# Fitting a nanobody to a RelE/StbE toxin

How can one binding surface suit both oily and charged side chains? This site on the bacterial RelE/StbE replicon stabilization toxin mixes aromatic and aliphatic residues with glutamates, lysine and exposed backbone. Burying nonpolar surface is generally favorable, but a polar group taken out of water needs a new partner.

Target sequence: MAERFAIRLSKSAEKFLYKLPAKQFKQITTKIFSLQIEPRPQDCKLLKGQEGLYRVDQGEYRIIYEITDDTIEVFRVGKRNDDEVYENL

Starting nanobody: QVQLVESGGGLVQPGGSLRLSCAASGFTFSSSFMTWVRQAPGKGPEWIAVIGPSGPSHRTDSTKGRFTISRDNAKNTLYLQMTSLKPEDTALYYCAKVIGDFDSYPYRGPGTQVTVSS

Predicted complex (target, then binder):
Amino acid sequence: MAERFAIRLSKSAEKFLYKLPAKQFKQITTKIFSLQIEPRPQDCKLLKGQEGLYRVDQGEYRIIYEITDDTIEVFRVGKRNDDEVYENL
Amino acid sequence: QVQLVESGGGLVQPGGSLRLSCAASGFTFSSSFMTWVRQAPGKGPEWIAVIGPSGPSHRTDSTKGRFTISRDNAKNTLYLQMTSLKPEDTALYYCAKVIGDFDSYPYRGPGTQVTVSS
């Protein structure tokens, strides 16, 4: 079954992800790739005050993304309880 | 239709090096996340490394930094540079287009055999 959406990572999301140990990297990127098939999973939420941005969590990490016609744009990945994930959105 | 064809495997002595290649067609290679996976007889697949469209990559800890994934988007080709090979690296190596997770690889090639033996 072909995926419906491409994945694009922002520079900040790439930097965060590729610094993680391999286990956490695999867990988080698996969640991100699942969005190609279901871009609005049951656990996603719209961000307050940020039109069109969604969040999903994987363990202690939060993924902030946008859905376009053919792309999942991942703007930020960070720890769930760290305000840095929301900076400069 | 996704097509992936691996090459570059073979018999090599411990401590040796090999460069695996994976020729891709039937999809937009330059915008895809790509991975190398290996499978030894009687074992499940083991993820080796993944590379994103823009070039950043990550790899499993188990190979201790001996394997490097790379890509050439102009040639629609994925590579795995393997160094300091050990008998435990003996496996079928295949490339895959990442979709959904790192546990199943429905868009993968038939693989190329790497055998490390003296």
């Amino acid at each position: 079954m072909a995926e419906r959406f491409a994945i694009r990572l922002s520079k900040s999301a790439e930097k965060f992800l590729y610094k993680l140990p391999a286990k956490q990297f695999k867990q988080i990127t698996t969640k991100i790739f699942s969005l190609q098939i279901e871009p609005r999973p049951q656990d996603c939420k719209l961000l307050k005050g940020q039109e069109g941005l969604y969040r999903v969590d994987q363990g202690e990490y939060r993924i902030i993304y946008e859905i376009t016609d053919d792309t999942i744009e991942v703007f930020r990945v960070g720890k769930r309880n760290d305000d840095e994930v929301y900076e400069n959105l | 239709q996704v097509q992936l064809v691996e090459s570059g495997g073979g018999l090599v002595q411990p401590g040796g090096s090999l460069r695996l290649s994976c020729a891709a067609s039937g999809f937009t290679f330059s915008s895809s996340f790509m991975t190398w996976v290996r499978q030894a007889p009687g074992k499940g697949p083991e993820w080796i490394a993944v590379i994103g469209p823009s070039g950043p990559s990550h790899r499993t800890d188990s190979t201790k930094g001996r394997f490097t994934i790379s890509r050439d988007n102009a040639k629609n080709t994925l590579y795995l540079q393997m160094t300091s090979l050990k008998p435990e690296d003996t496996a079928l190596y295949y490339c895959a287009k990442v979709i959904g997770d790192f546990d199943s690889y429905p868009y993968r090639g038939p693989g190329t055999q790497v055998t490390v033996s003296s």

All structures and binding effects here are computed, and none was measured experimentally. Residues are numbered sequentially along each chain, without an antibody numbering scheme. Each mutant carries one substitution in the nanobody and is compared with the parent sequence, meaning the best design so far.

## CDR1 and the middle of CDR3

Nanobody Phe33, in CDR1, rests against Ile7, Leu9 and the target's own Phe33. Does changing phenylalanine 33 to arginine improve binding, or is it a liability?

Prediction: It is a severe liability. No reliable pose emerges, probably because a charged group is poorly accommodated in this nonpolar patch.

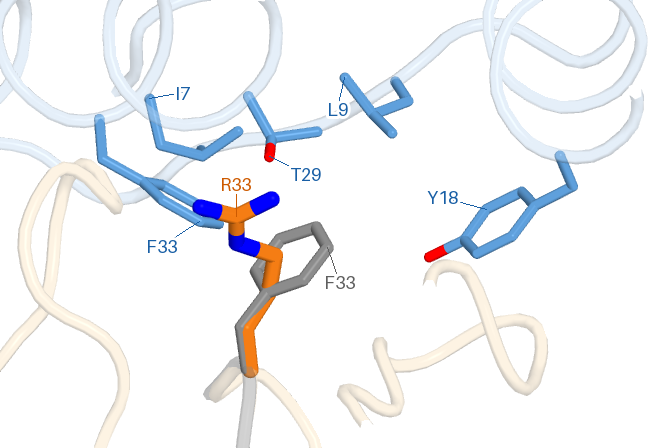
Phenylalanine 33 (gray) to arginine (orange), overlaid on the parent's pose, with target residues including Ile7, Leu9 and Phe33 in blue. The close-ups each come from a single predicted structure, whose polar contacts are dashed; the description keeps to bonds found in a majority of the models.

Asp101, in CDR3, only grazes target Thr30 and Phe33. Would one anticipate weaker binding from changing aspartate 101 to tyrosine?

Prediction: Yes, weaker binding is anticipated. The mutant cannot be placed with confidence, and the aspartate's faint contacts do not explain the loss.

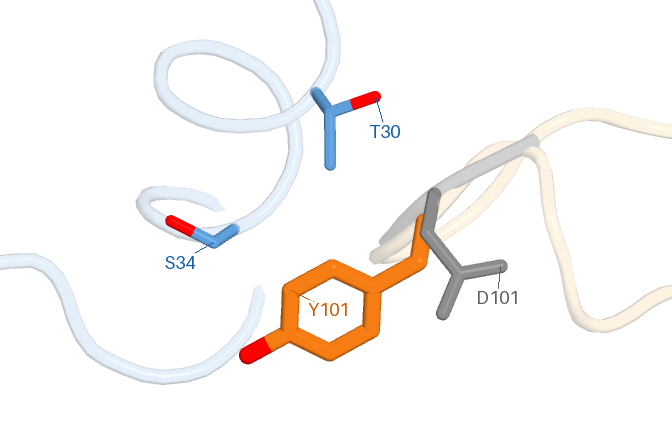
Aspartate 101 to tyrosine, with target Thr30 and Ser34.

Nanobody Ile99 makes marginal contact with target Met1, Glu3 and Gln36. Does the isoleucine 99 to valine mutant outperform the parent sequence?

Prediction: Yes, by a wide margin, and Val99 is carried forward. The valine itself only brushes target Gln36, but its neighbors gain partners. The backbone of nanobody Gly100 now hydrogen-bonds to target Gln36 and the backbone of target Ser34, and nanobody Asp103 forms a salt bridge with target Lys26. Nanobody Phe102 gives up contact with target Thr29. Removing one carbon may let the loop settle into a better register.

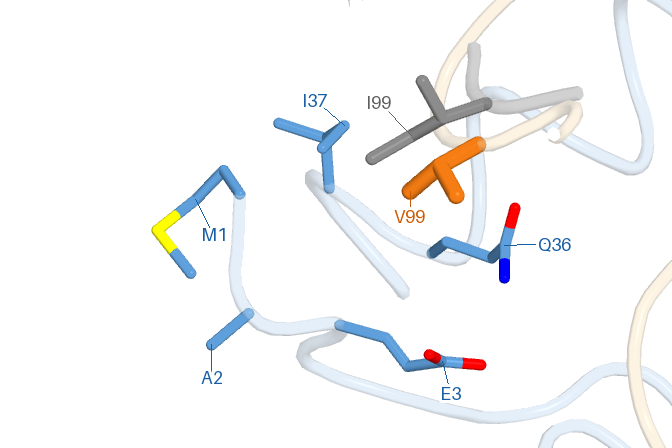
Isoleucine 99 to valine, with target residues including Met1, Glu3 and Gln36.

Next door, nanobody Val98 lies against target Phe33. How is binding affected by changing valine 98 to alanine?

Prediction: Very negatively. The model finds no convincing complex. Alanine is probably too short to cover the target's ring as valine does.

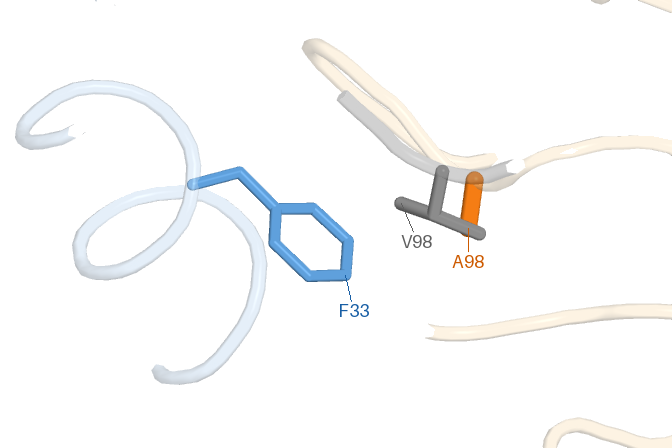
Valine 98 to alanine, with target Phe33.

## CDR2 and the far end of CDR3

Ser54, in CDR2, forms a hydrogen bond with target Glu14. Does changing serine 54 to lysine improve binding, or is it a liability?

Prediction: It is a major liability. The hydrogen bond disappears, and the lysine hardly meets the glutamate despite their opposite charges. Its long chain may carry the amine past the spot that a short hydroxyl reaches.

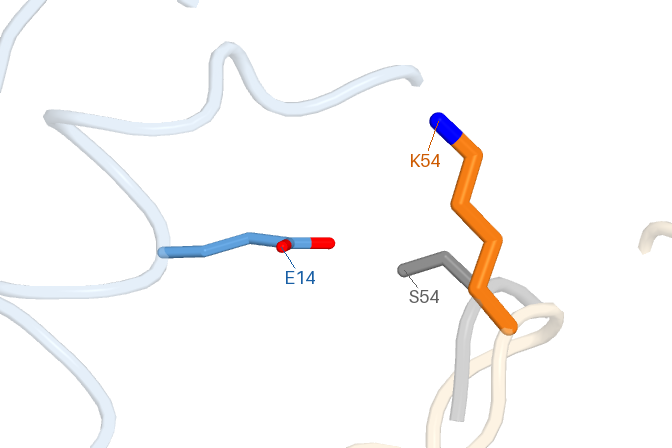
Serine 54 to lysine, with target Glu14.

Nanobody Tyr105 has only glancing contact with target Lys26. Would one expect the tyrosine 105 to histidine mutant to bind less well than the parent sequence?

Prediction: Yes, weaker binding is expected. The histidine has no lasting contact with the target, while nanobody Phe102 regains target Thr29. The tyrosine may help shape CDR3, but these small contact changes leave the cause unclear.

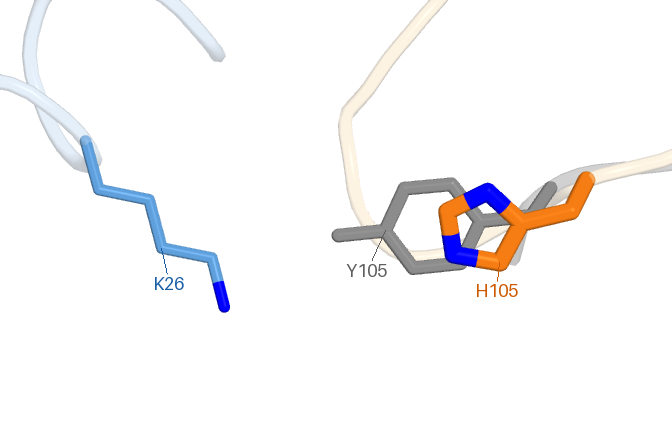
Tyrosine 105 to histidine, with target Lys26.

Gly52, in CDR2, sits just within reach of target Tyr18. Does the glycine 52 to arginine mutant outperform the parent sequence?

Prediction: No, it falls far behind. The arginine hydrogen-bonds to the backbone of target Leu17, Tyr18 and Leu20 and lies against target Tyr18 and Phe25, but the nanobody adopts a different pose. The original arrangement likely has no room for it, so these new contacts come at the expense of the overall fit.

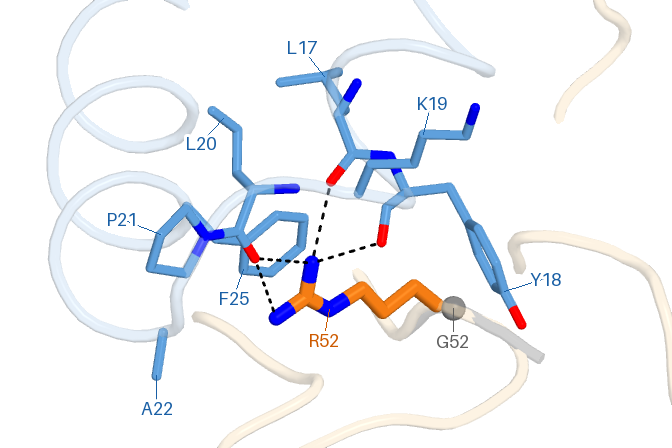
Glycine 52 to arginine, with the parent overlaid on the new pose near target Leu17, Tyr18, Leu20 and Phe25.

Nanobody Ser54 still has its hydrogen bond to target Glu14 in the parent sequence. How is binding affected by changing serine 54 to alanine?

Prediction: It suffers greatly, and the pose becomes uncertain. Alanine is essentially serine without the hydroxyl. Together with the lysine result, this suggests that the position needs a precisely placed hydrogen-bond donor, and that neither small size nor positive charge is enough.

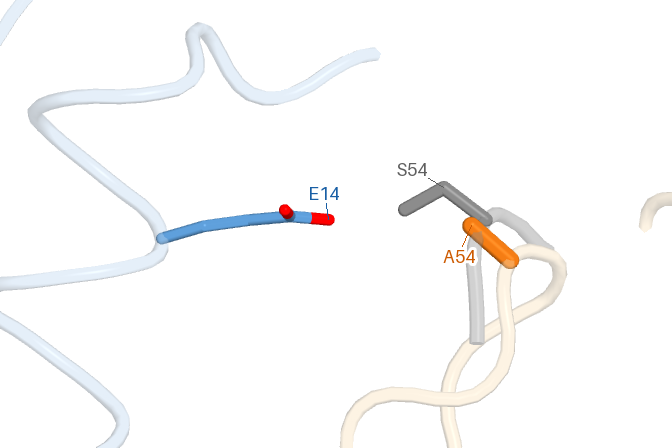
Serine 54 to alanine, with target Glu14.

Nanobody His58 nestles among target Tyr18, Ala22 and Phe25 and hydrogen-bonds to the backbone of target Leu20. Is changing histidine 58 to arginine an improvement or a liability?

Prediction: It is a serious liability, leaving no dependable pose. Arginine can also donate hydrogen bonds, but it probably cannot combine bonding and packing in the space that suits a compact ring.

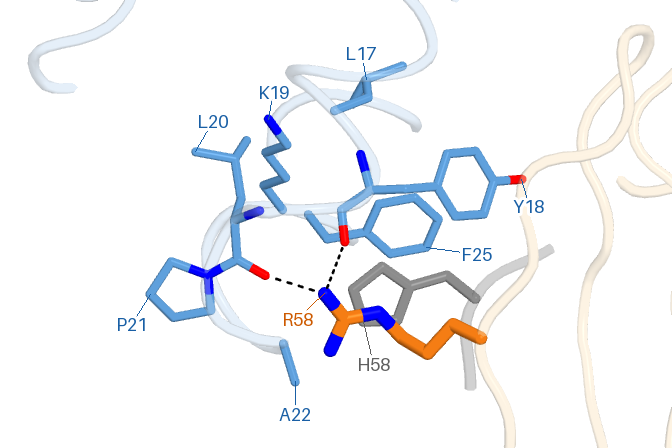
Histidine 58 to arginine, with target residues including Tyr18, Leu20, Ala22 and Phe25.

Pro56, in CDR2, leans on target Tyr18. Would one anticipate weaker binding from changing proline 56 to isoleucine?

Prediction: Yes, much weaker binding is anticipated. There is no trustworthy complex to inspect. Isoleucine keeps the position nonpolar, so shape may be the difficulty: it branches close to the backbone and could crowd the turn.

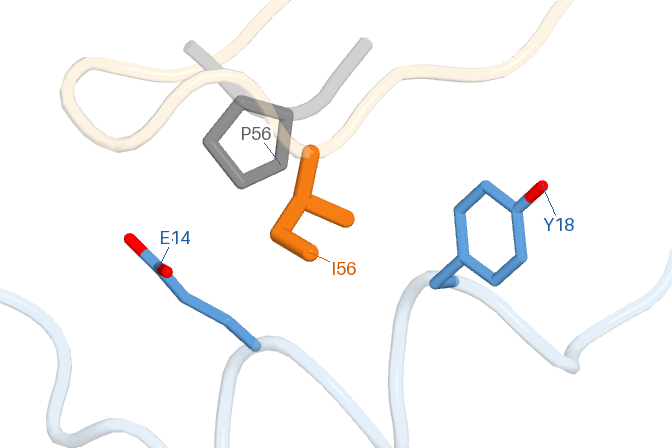
Proline 56 to isoleucine, with target Glu14 and Tyr18.

Nanobody Tyr107 hydrogen-bonds to the backbone of target Met1. Does the tyrosine 107 to leucine mutant outperform the parent sequence?

Prediction: No, it underperforms badly. Leucine makes no persistent target contact. Nanobody Gly100 also loses its bonds to target Ser34 and Gln36, and nanobody Phe102 leaves target Phe33. New packing of nanobody Pro56, Asp101 and Phe102 against target Glu14, Thr30 and Thr29, respectively, does not compensate. The tyrosine plausibly acts as a tether that keeps the rest of CDR3 aligned.

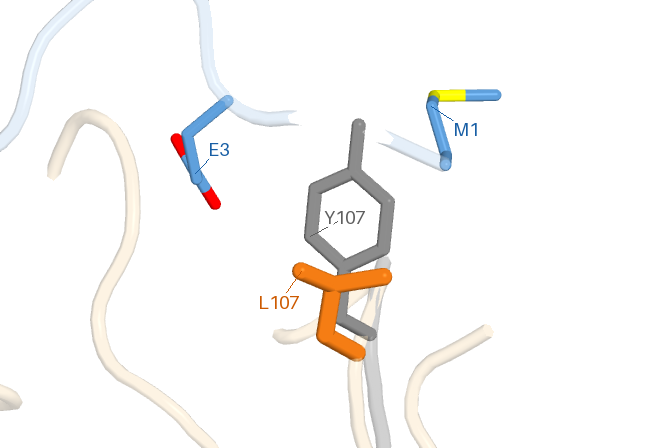
Tyrosine 107 to leucine, with target Met1 and Glu3.

## Around target Leu9 and Tyr18

Nanobody Phe33 covers the patch formed by target Ile7, Leu9 and Phe33. How is binding affected by changing phenylalanine 33 to tyrosine?

Prediction: Very negatively. Although only a hydroxyl is added, the model no longer settles on a pose. As with arginine, the likely cost is extra length and polarity in a snug, oily spot.

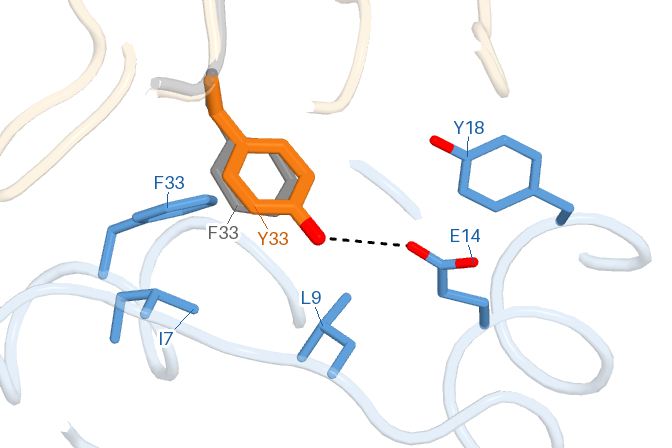
Phenylalanine 33 to tyrosine, with target Ile7, Leu9, Glu14, Tyr18 and Phe33.

Nanobody Pro56 has target Tyr18 as its packing partner. Does changing proline 56 to phenylalanine improve binding, or is it a liability?

Prediction: It improves modelled binding, and Phe56 joins Val99 in the parent sequence. The ring keeps contact with target Tyr18 and also reaches target Leu9, Glu14 and Phe25. Nanobody His58 loses target Ala22 but gains a hydrogen bond to the backbone of target Tyr18. A long, flat side chain seems to fill space that neither proline nor the branched isoleucine can use.

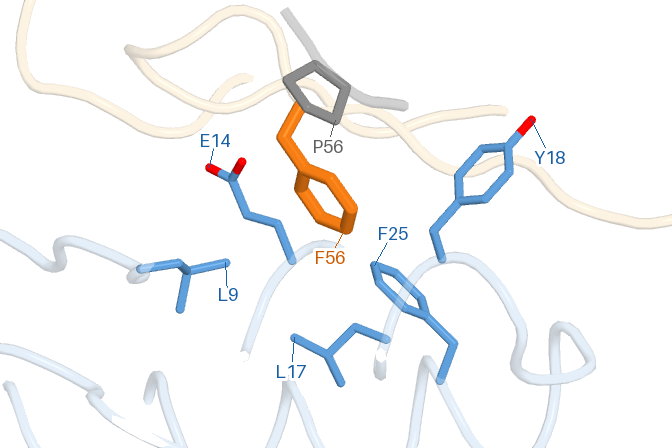
Proline 56 to phenylalanine, with target Leu9, Glu14, Leu17, Tyr18 and Phe25.

## CDR3 along the target's helix and N-terminus

Nanobody Phe102 lies across target Lys26, Thr30 and Phe33, and its backbone hydrogen-bonds to that lysine. Would one expect the phenylalanine 102 to glutamate mutant to bind less well than the parent sequence?

Prediction: Yes, far weaker binding is expected, and no well-defined complex is found. Any attraction to the lysine is probably outweighed by losing the ring's packing and drawing a carboxylate out of water.

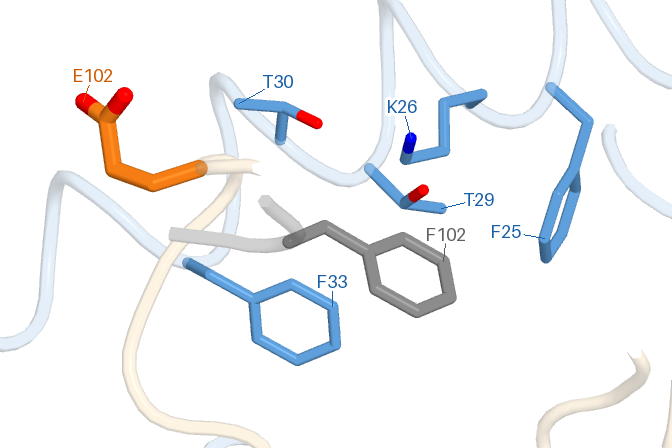
Phenylalanine 102 to glutamate, overlaid on the parent's pose, with target residues including Lys26, Thr30 and Phe33.

Nanobody Lys97 forms a salt bridge with target Glu3. Does the lysine 97 to histidine mutant outperform the parent sequence?

Prediction: No, it does much worse. Histidine keeps no stable contact with the target, likely because it is shorter and mostly uncharged. The effects spread: nanobody Phe33, Trp47 and Phe56 separate from target Ile7, Phe25 and Leu9, respectively. In CDR2, the backbones of Gly52 and Ser54 gain hydrogen bonds to target Tyr18 and Glu14, and Phe56 meets target Lys15. The salt bridge may therefore help position the whole nanobody.

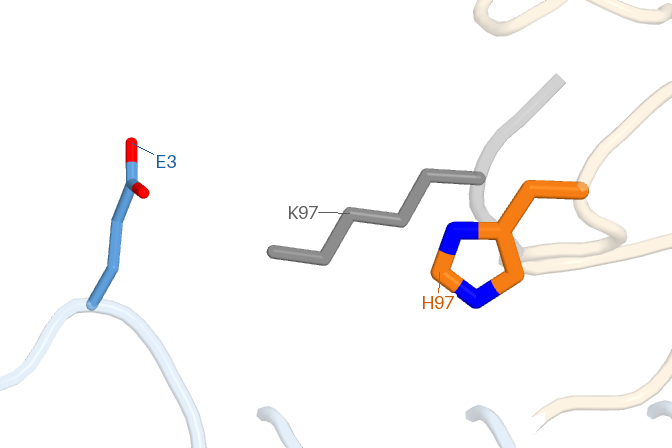
Lysine 97 to histidine, with target Glu3.

Nanobody Asp101 remains only lightly in touch with target Thr30 and Phe33. How is binding affected by changing aspartate 101 to valine?

Prediction: It is greatly weakened in the model. Valine packs against target Thr30, and nanobody His58 recovers target Ala22, but nanobody Phe33, Trp47 and Phe56 again lose target Ile7, Phe25 and Leu9. Since tyrosine is also unfavorable here, aspartate may support a loop shape that more hydrophobic residues disturb.

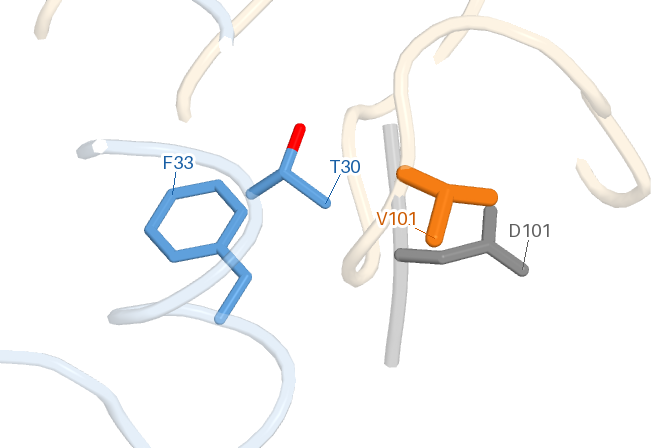
Aspartate 101 to valine, with target Thr30 and Phe33.

## The whole interface

The best design in the series combines isoleucine 99 to valine with proline 56 to phenylalanine. It is predicted to bind far better than the starting nanobody, and its interface is modelled with confidence.

Final sequence: QVQLVESGGGLVQPGGSLRLSCAASGFTFSSSFMTWVRQAPGKGPEWIAVIGPSGFSHRTDSTKGRFTISRDNAKNTLYLQMTSLKPEDTALYYCAKVVGDFDSYPYRGPGTQVTVSS

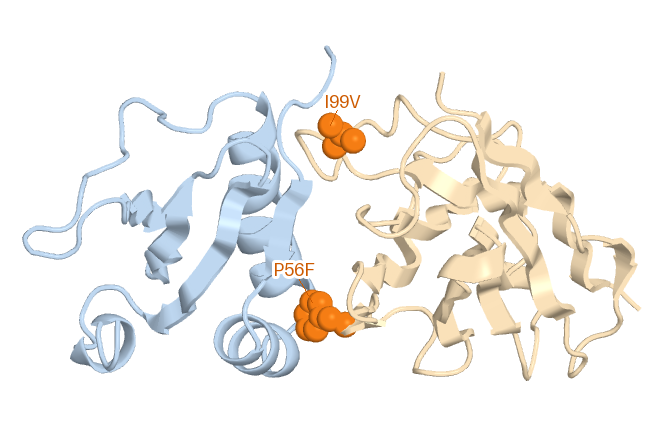
The final complex, with the target in pale blue, the nanobody in pale orange, and the substituted Val99 and Phe56 side chains as orange spheres.

The predictions favor a binder that covers the target's nonpolar surface with closely fitted side chains. On the nanobody, that means phenylalanine at 33 against target Ile7, Leu9 and Phe33, and phenylalanine at 56 spanning target Leu9, Tyr18 and Phe25. Nanobody Val98 and Phe102 share target Phe33, while nanobody Trp47 and Val50, which are not varied here, rest on target Phe25.

The favored polar groups have the reach to meet specific partners. Nanobody Ser54 offers a short hydroxyl to target Glu14, Lys97 a long cation to target Glu3, and Asp103 a carboxylate to target Lys26. Nanobody His58, Gly100 and Tyr107 hydrogen-bond to the target's backbone. Positions with little direct contact matter too, with glycine preferred at 52, valine at 99, aspartate at 101 and tyrosine at 105.

The predictions argue against polar or charged replacements for the nanobody's packing phenylalanines, bulk at 52, isoleucine at 56, a shorter side chain at 98, and swaps that disturb the polar anchors. They favor an added contact only when the rest of the interface stays well seated.